# Reading a nanobody interface, swap by swap

An arginine sits on one of the target's strands, offering a binder both a positively charged tip and a long stem to rest against. Around it lie hydrophobic side chains, an acidic loop and charged helices. The target is an HTH arsR-type domain-containing protein from Streptomycetaceae, and the binder is a nanobody.

Target sequence: MEQRGHEDQDLAVVLHALGDPVRLALVRRMAEDGESACSPDGVDVPRSTLSNHWRILREAGITQTRRIGKARVMALRRADLDARFPGLLAAVLAEGRR

Starting nanobody: EVQLLESGGGEVQPGGSLRLSCAASGFTISKNFMHWYRQAPGKQREWVSTIFRRGTTFYASSVKGRFTISRDNAKNTLYLQMSSLRAEDTAVYYCAKDTFGNGSPESEEYWGQGTLVTVKP

In silico complex, binder last:
């Protein structure tokens, strides 16, 4: 049996998850704010669509989710992404740098 | 070293008020999620309130409108203002640091020793 030895982060899956304007906006907001509620201001999509975007980001290992009481809070797994894929997130966030 | 020291607990009559304090050292409270939890005798720990790094606050439905979480970043101190206290609010109250979103894949909670609040019947 082949064992891949990665922490649920796969480059192709990560790149696919980042390849959407809404998901990029969510990632950029979390990079600026440090965290996000599940229905952040300024993201104008239906609630079910937004929930699916969060699922895609979470399953790609880009975000982590913590339940705090009844609230759900999302944050970037920034240190993990930077360690696993040096420079990737920085390039995505820098936009227009090259 | 992370240290959290709760104070301000005591005995109070129903309808009364108390202000709990949590002095933090070894870390900056505004760079963390900060929580209040409580544990009544014989019960599981119950989440009470949270303040986010950016200052947004959340409350358990059982305390919303009666309790207010706040912080003084200059004093590195977390507060819980409790009012309209009821017998069911009797518990040991803990403040907690939560490392969620600090870059680690694992969030960890660091707890104080707790301060007892007793609301007399």
């Amino acid at each position: 049996m082949e064992q891949r030895g990665h922490e649920d982060q796969d480059l192709a899956v990560v790149l696919h998850a980042l390849g959407d304007p809404v998901r990029l906006a969510l990632v950029r907001r979390m990079a600026e704010d440090g965290e996000s509620a599940c229905s952040p201001d300024g993201v104008d999509v239906p609630r079910s669509t937004l929930s699916n975007h969060w699922r895609i980001l979470r399953e790609a290992g880009i975000t982590q989710t913590r339940r705090i009481g009844k609230a759900r809070v999302m944050a970037l797994r920034r240190a993990d992404l930077d360690a696993r894929f040096p420079g990737l997130l920085a390039a995505v966030l820098a936009e227009g740098r090259r | 070293e992370v240290q959290l020291l709760e104070s301000g607990g005591g005995e109070v009559q129903p309808g009364g008020s108390l202000r709990l304090s949590c002095a933090a050292s070894g870390f900056t409270i505004s760079k963390n999620f900060m929580h209040w939890y409580r544990q009544a005798p014989g019960k599981q720990r119950e989440w009470v309130s949270t303040i986010f790094r950016r200052g947004t606050t959340f409350y358990a439905s059982s305390v919303k409108g009666r309790f207010t979480i706040s912080r003084d970043n200059a004093k590195n101190t977390l507060y819980l203002q409790m009012s309209s206290l009821r017998a069911e609010d009797t518990a040991v109250y803990y403040c907690a640091k939560d490392t969620f979103g600090n870059g680690s894949p694992e969030s960890e909670e660091y707890w104080g020793q707790g301060t007892l609040v007793t609301v007399k019947p």

Numbering runs sequentially along each chain, not by antibody convention, and that arginine is target R66. Every structure and every effect on binding here is computed by a model, and none is measured.

## 1. T50->I

What happens if T50->I replaces a hydroxyl with hydrocarbon in the binder's CDR2?

Prediction: a loss, so the start remains the best design so far. Neither version is placed reliably on the target, so contacts cannot tell us why.

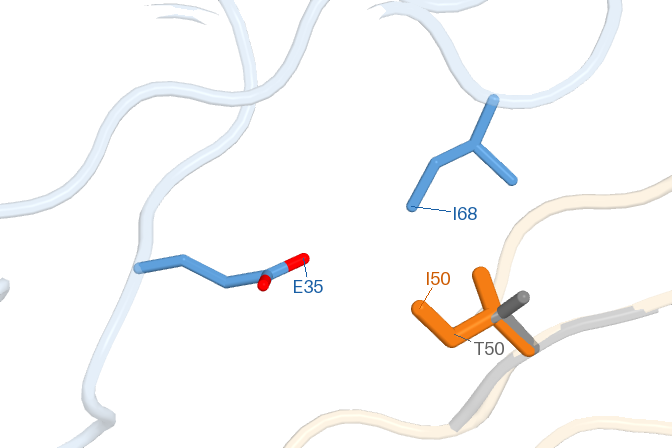
T50->I near target E35 and I68, with the old binder laid onto the new pose, the old side chain gray, the new one orange and target residues blue. Only one of the repeated predictions is pictured each time, with dashes for its possible hydrogen bonds; the discussion ignores those that don't recur across predictions.

## 2. R53->K

Does R53->K, exchanging one positive CDR2 residue for another, matter?

Prediction: essentially no change, and arginine stays. The binder's position is uncertain with either residue, so we learn little about their chemistry.

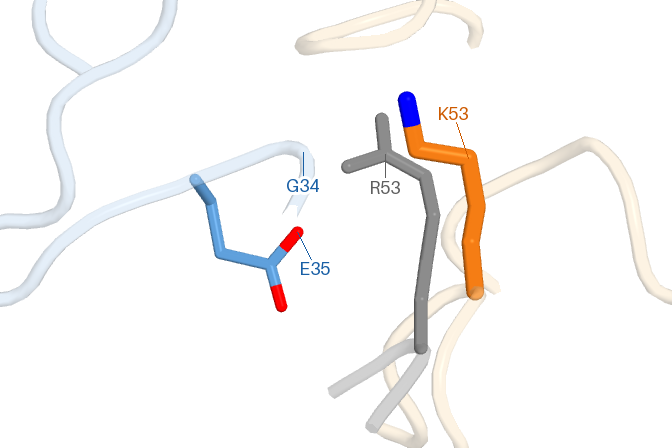
R53->K beside target G34 and E35.

## 3. T50->I + S107->R

How does T50->I + S107->R fare, adding a positive charge in CDR3?

Prediction: the pair gives a loss and is dropped. There is still no trustworthy pose to interpret. T50->I loses on its own, so we cannot assume the arginine is to blame.

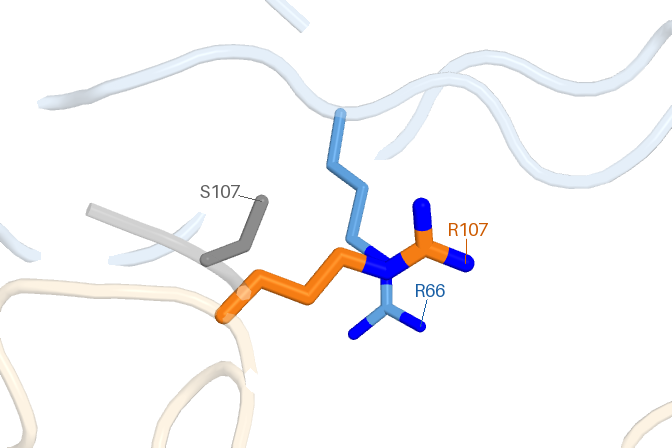
S107->R with target R66.

## 4. P105->Y

What does P105->Y do in CDR3?

Prediction: a gain, making this the best design so far. A credible pose emerges, in which binder Y105 lies against target R77 and its backbone hydrogen-bonds to target D80. Proline restricts the backbone and lacks an amide hydrogen, so tyrosine may help by freeing the loop as well as by supplying a ring.

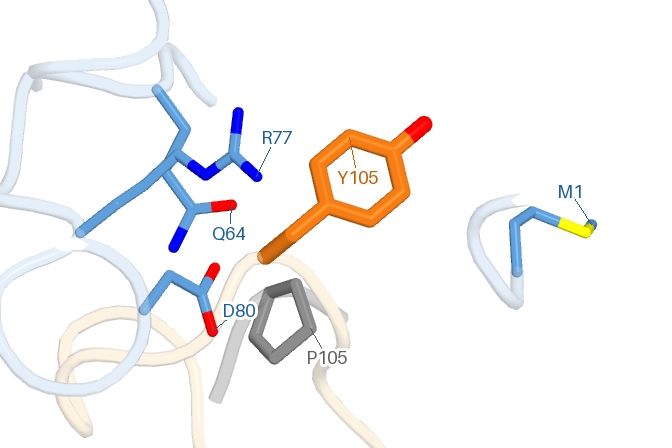
P105->Y among target M1, Q64, R77 and D80.

## 5. D98->E

D98->E keeps a CDR3 charge and adds one methylene. What would you expect?

Prediction: a large loss, and aspartate is retained. Binder D98 forms a salt bridge with target R66, whereas the mutant has no dependable pose. That pairing probably requires a particular reach as well as a negative charge.

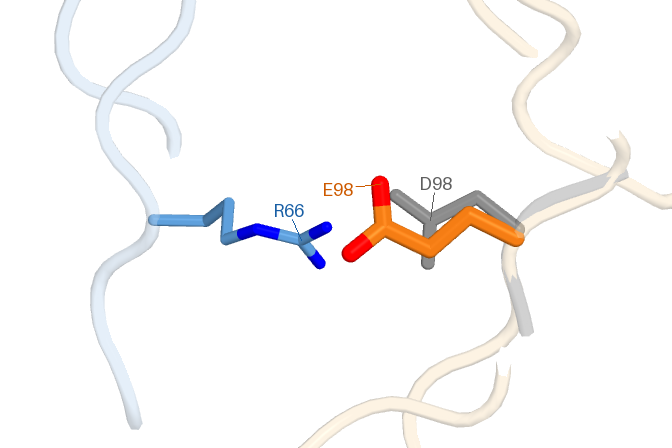
D98->E at target R66, with the mutant laid onto the earlier design's pose.

## 6. F33->I

What if F33->I trades a CDR1 ring for a branched side chain?

Prediction: this swap brings a gain and is carried forward. Binder F33 touches target E35, I68 and V73, while I33 touches just I68. Elsewhere, binder G103 loses a backbone hydrogen bond with target D80, and binder R54 approaches the similarly charged target R29. These changes do not explain the gain, though the smaller residue may fit more comfortably.

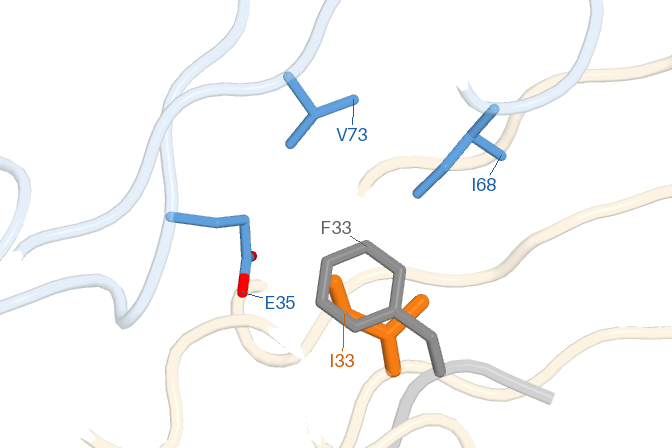
F33->I with target E35, I68 and V73.

## 7. F52->L + E109->I

F52->L + E109->I removes a CDR2 ring and a CDR3 charge. Which way does it go?

Prediction: a gain, and both swaps join the best design so far. Binder L52 keeps phenylalanine's contacts with target E35 and V73. Binder I109 only grazes target R66, where glutamate makes a salt bridge.

Binder F58 now meets target V73, binder Y105 trades its hydrogen bond to target D80 for packing, and binder G103 loses a backbone bond to target R78. Better hydrophobic fit may outweigh the lost polar contacts, but neither swap can be credited alone.

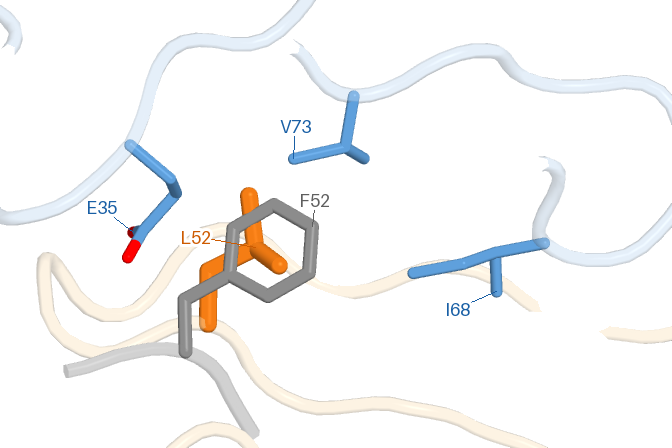
F52->L near target E35, I68 and V73.

## 8. R53->T + F100->D

What follows from R53->T + F100->D, which puts small polar residues in CDR2 and CDR3?

Prediction: the loss is large, and neither swap is kept. Binder R53 holds target E35 through a salt bridge, packing and a backbone hydrogen bond. Binder F100 lies across target Q64, T65, R66, V73, M74 and A75. The mutant cannot be placed with confidence, and either removal could be responsible.

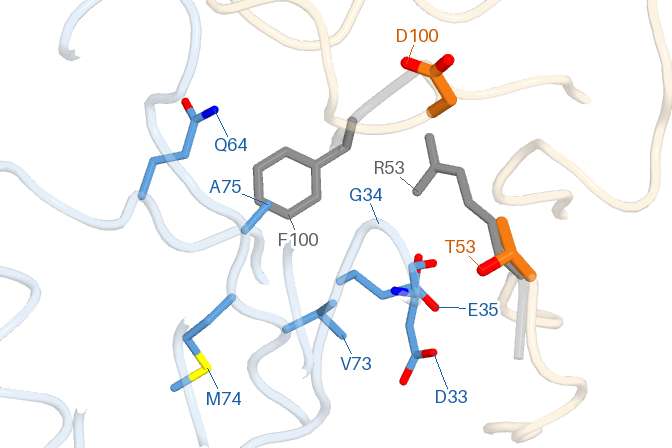
R53->T + F100->D laid onto the earlier design's pose, near target residues including E35, Q64 and V73.

## 9. L52->M

Is L52->M an even trade between hydrophobic residues?

Prediction: a loss, so leucine stays. Both side chains contact target E35 and V73, which leaves the result unexplained. Perhaps branched leucine fits this spot better than flexible methionine.

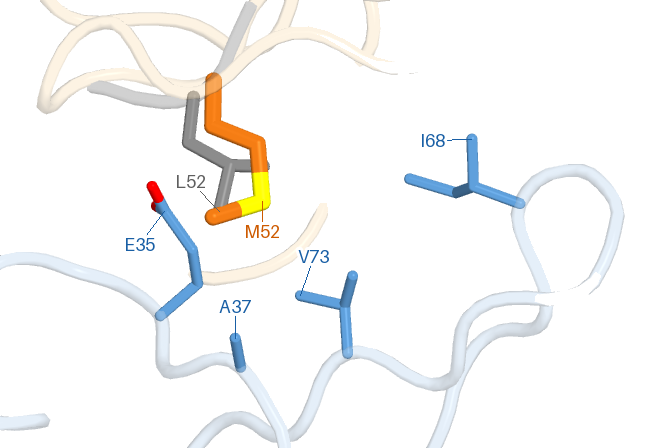
L52->M among target E35, A37, I68 and V73.

## 10. G103->I + S107->Q

How does CDR3 respond to the extra bulk of G103->I + S107->Q?

Prediction: about even, and the pair is not adopted. Binder residue 103 gives up its backbone hydrogen bond with target A79 and leans on target R78, while binder residue 107 loses its hydrogen bond to target R66. New contacts may compensate: binder E108 forms a salt bridge with target R66, and binder R53 bonds to the backbone of target G34.

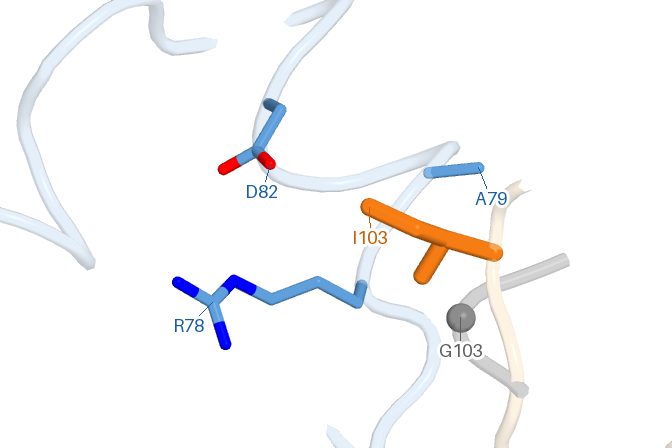
G103->I beside target R78, A79 and D82.

## 11. S104->F

What comes of adding a ring to CDR3 with S104->F?

Prediction: neither gain nor loss, so serine remains. Binder S104 skims target A79, whereas F104 packs there and makes a backbone hydrogen bond to target Q64. Its neighbours add backbone bonds to target R78 and D80, but binder I33 and Y105 lose packing contacts. Extra hydrogen bonds need not strengthen predicted binding.

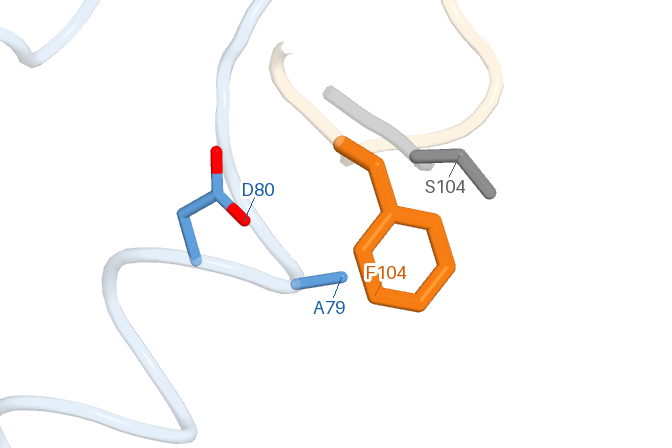
S104->F with target A79 and D80.

## 12. I109->W

Does the much larger side chain of I109->W make a difference?

Prediction: no appreciable change, and isoleucine stays. Either residue only brushes target R66, although binder F58 picks up target I68 in the mutant. Position 109 seems too peripheral for added bulk to count.

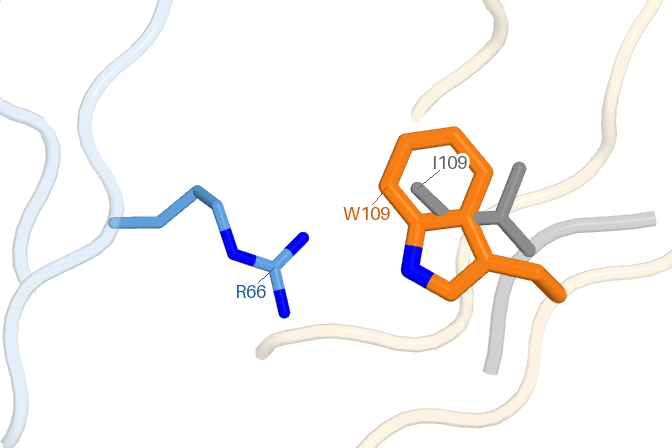
I109->W near target R66.

## 13. R54->M + I109->M

What about placing methionines in CDR2 and CDR3 with R54->M + I109->M?

Prediction: level with the best design so far, which stands. Binder R54 pairs with target D33 but sits near positive target R29. M54 instead rests on D33 and makes a backbone hydrogen bond to target E35, so lost attraction and relieved repulsion may cancel. Binder M109 makes no lasting contact. Elsewhere, CDR3 gains backbone bonds while some packing disappears.

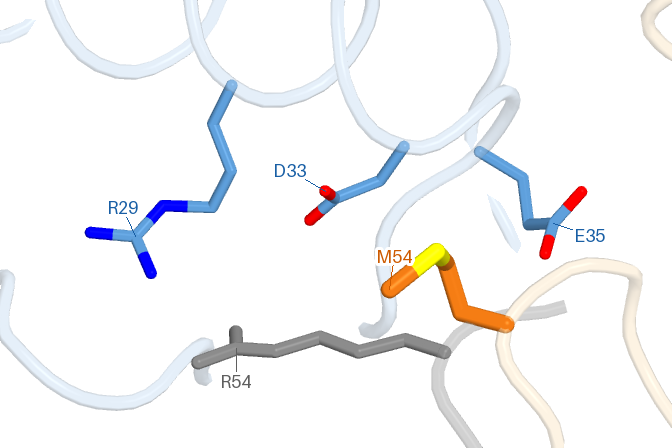
R54->M among target R29, D33 and E35.

## 14. Y105->M

With Y105->M, will the binder miss its aromatic ring?

Prediction: little changes, and tyrosine is kept. Both residues lie against target D80. This suggests that the earlier gain owes more to removing proline than to the ring itself.

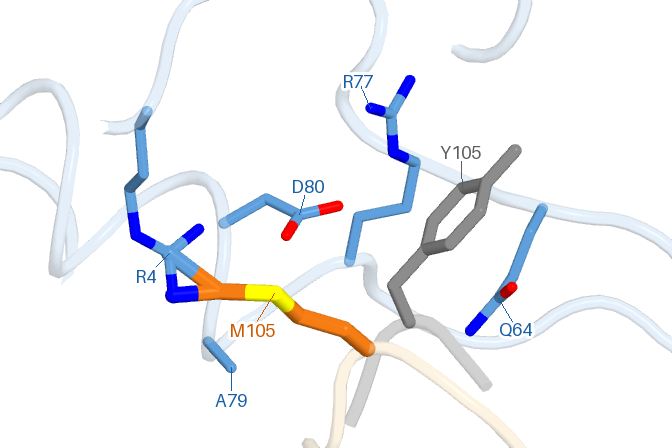
Y105->M with target R4, Q64, R77, A79 and D80.

## 15. R54->K

How does R54->K, which preserves the charge, compare?

Prediction: a tie, leaving arginine in place. Binder K54 keeps the salt bridge to target D33, adds a backbone hydrogen bond to target E35 and avoids target R29. Binder I33 loses touch with E35, which may offset any benefit.

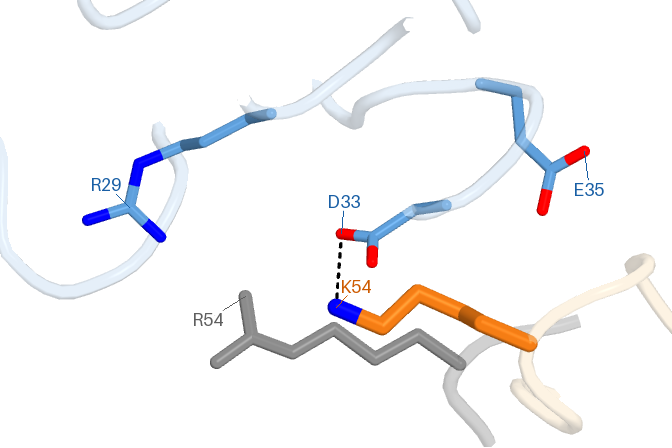
R54->K near target R29, D33 and E35.

## 16. S107->N

What happens when S107->N replaces a CDR3 hydroxyl with an amide?

Prediction: binding holds steady, and the swap is not taken up. Binder S107 hydrogen-bonds to target R66, while N107 makes only glancing contact with target Q64 and R66. That bond appears dispensable.

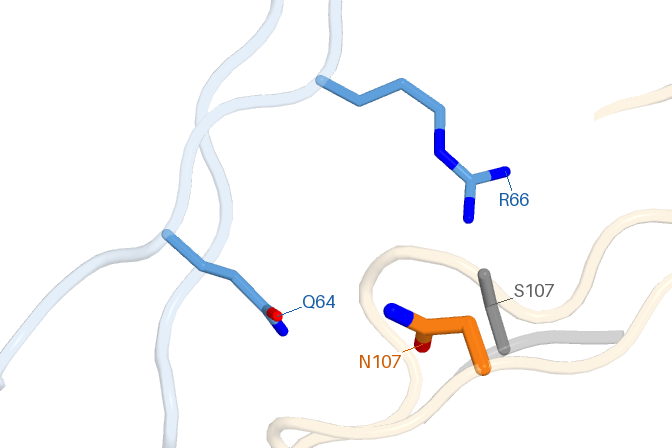
S107->N beside target Q64 and R66.

## 17. G103->S

G103->S gives a flexible CDR3 position a small side chain. Does it matter?

Prediction: much the same result, so glycine stays. The backbone hydrogen bond with target A79 fades to a light touch, while binder F58 gains target I68 and binder I33 loses target E35. As in mutant 10, the loop seems to manage without glycine here.

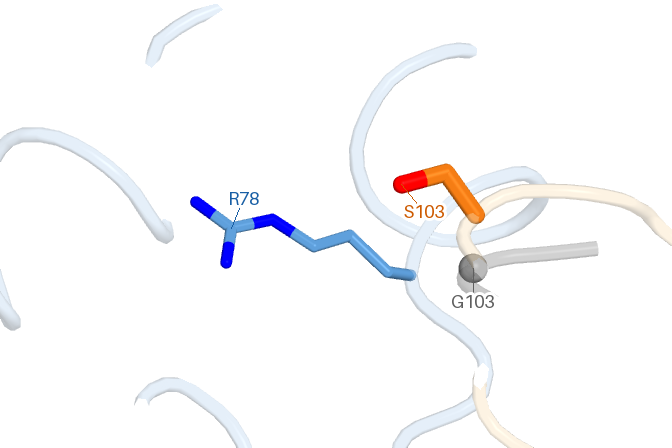
G103->S with target R78.

## 18. F100->D

What does F100->D do with binder R53 left intact?

Prediction: a large loss, and phenylalanine stays. Binder D100 keeps none of the ring's contacts with the target strands, the pose shifts, and binder G103 loses its backbone bond with target A79. A short, charged side chain is presumably unable to cover that surface and costly to bury. This swap could suffice to explain mutant 8, leaving the effect of R53->T unknown.

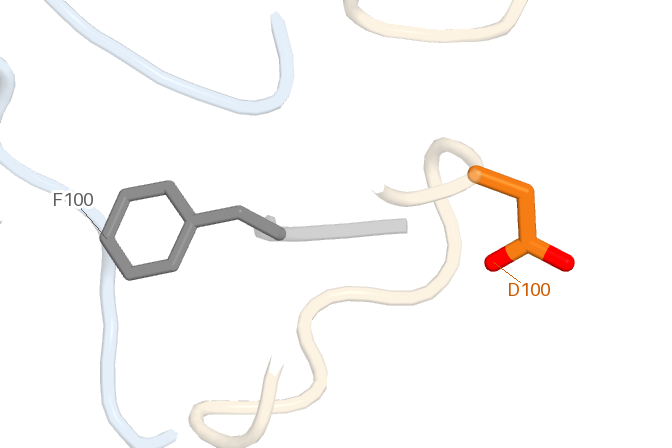
F100->D, with the old binder laid onto the new pose and no target residue close enough to draw.

## What does this target want?

The best design overall is mutant 7, carrying F33->I + F52->L + P105->Y + E109->I. It shows a large predicted gain over the start, with a moderately confident interface.

Its sequence: EVQLLESGGGEVQPGGSLRLSCAASGFTISKNIMHWYRQAPGKQREWVSTILRRGTTFYASSVKGRFTISRDNAKNTLYLQMSSLRAEDTAVYYCAKDTFGNGSYESEIYWGQGTLVTVKP

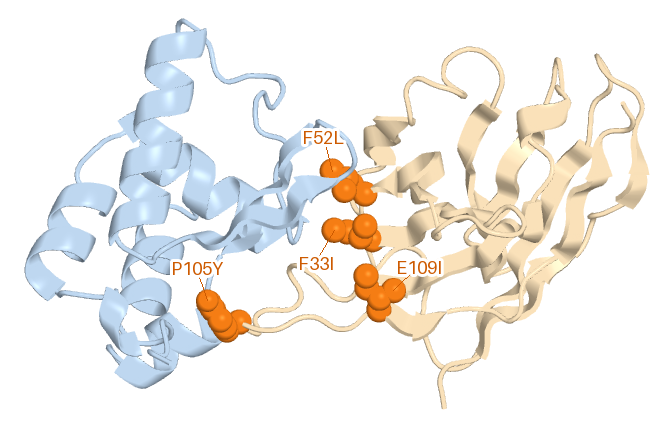
The whole final complex, with the target pale blue, the binder pale orange and side chains that differ from the start as orange spheres.

The predictions favor two CDR3 anchors: a broad hydrophobic ring at binder position 100, spread across the target strands, and a short acid at binder position 98, paired with target R66. In the modelled complex, binder H35, W47 and T50 surround target I68, binder L52 and F58 cover target V73, and binder R53 and R54 meet the acidic target E35 and D33, although the charge at 54 appears optional.

Branched hydrophobic residues are favored at binder position 33 and, less certainly, 52. Position 105 accepts tyrosine or methionine, while 103, 104, 107 and 109 tolerate several swaps without further gain. What the predictions advise against is proline at 105, methionine at 52, isoleucine at 50 (tested only without a reliable pose) and, above all, lengthening the acid at 98 or replacing the ring at 100 with aspartate.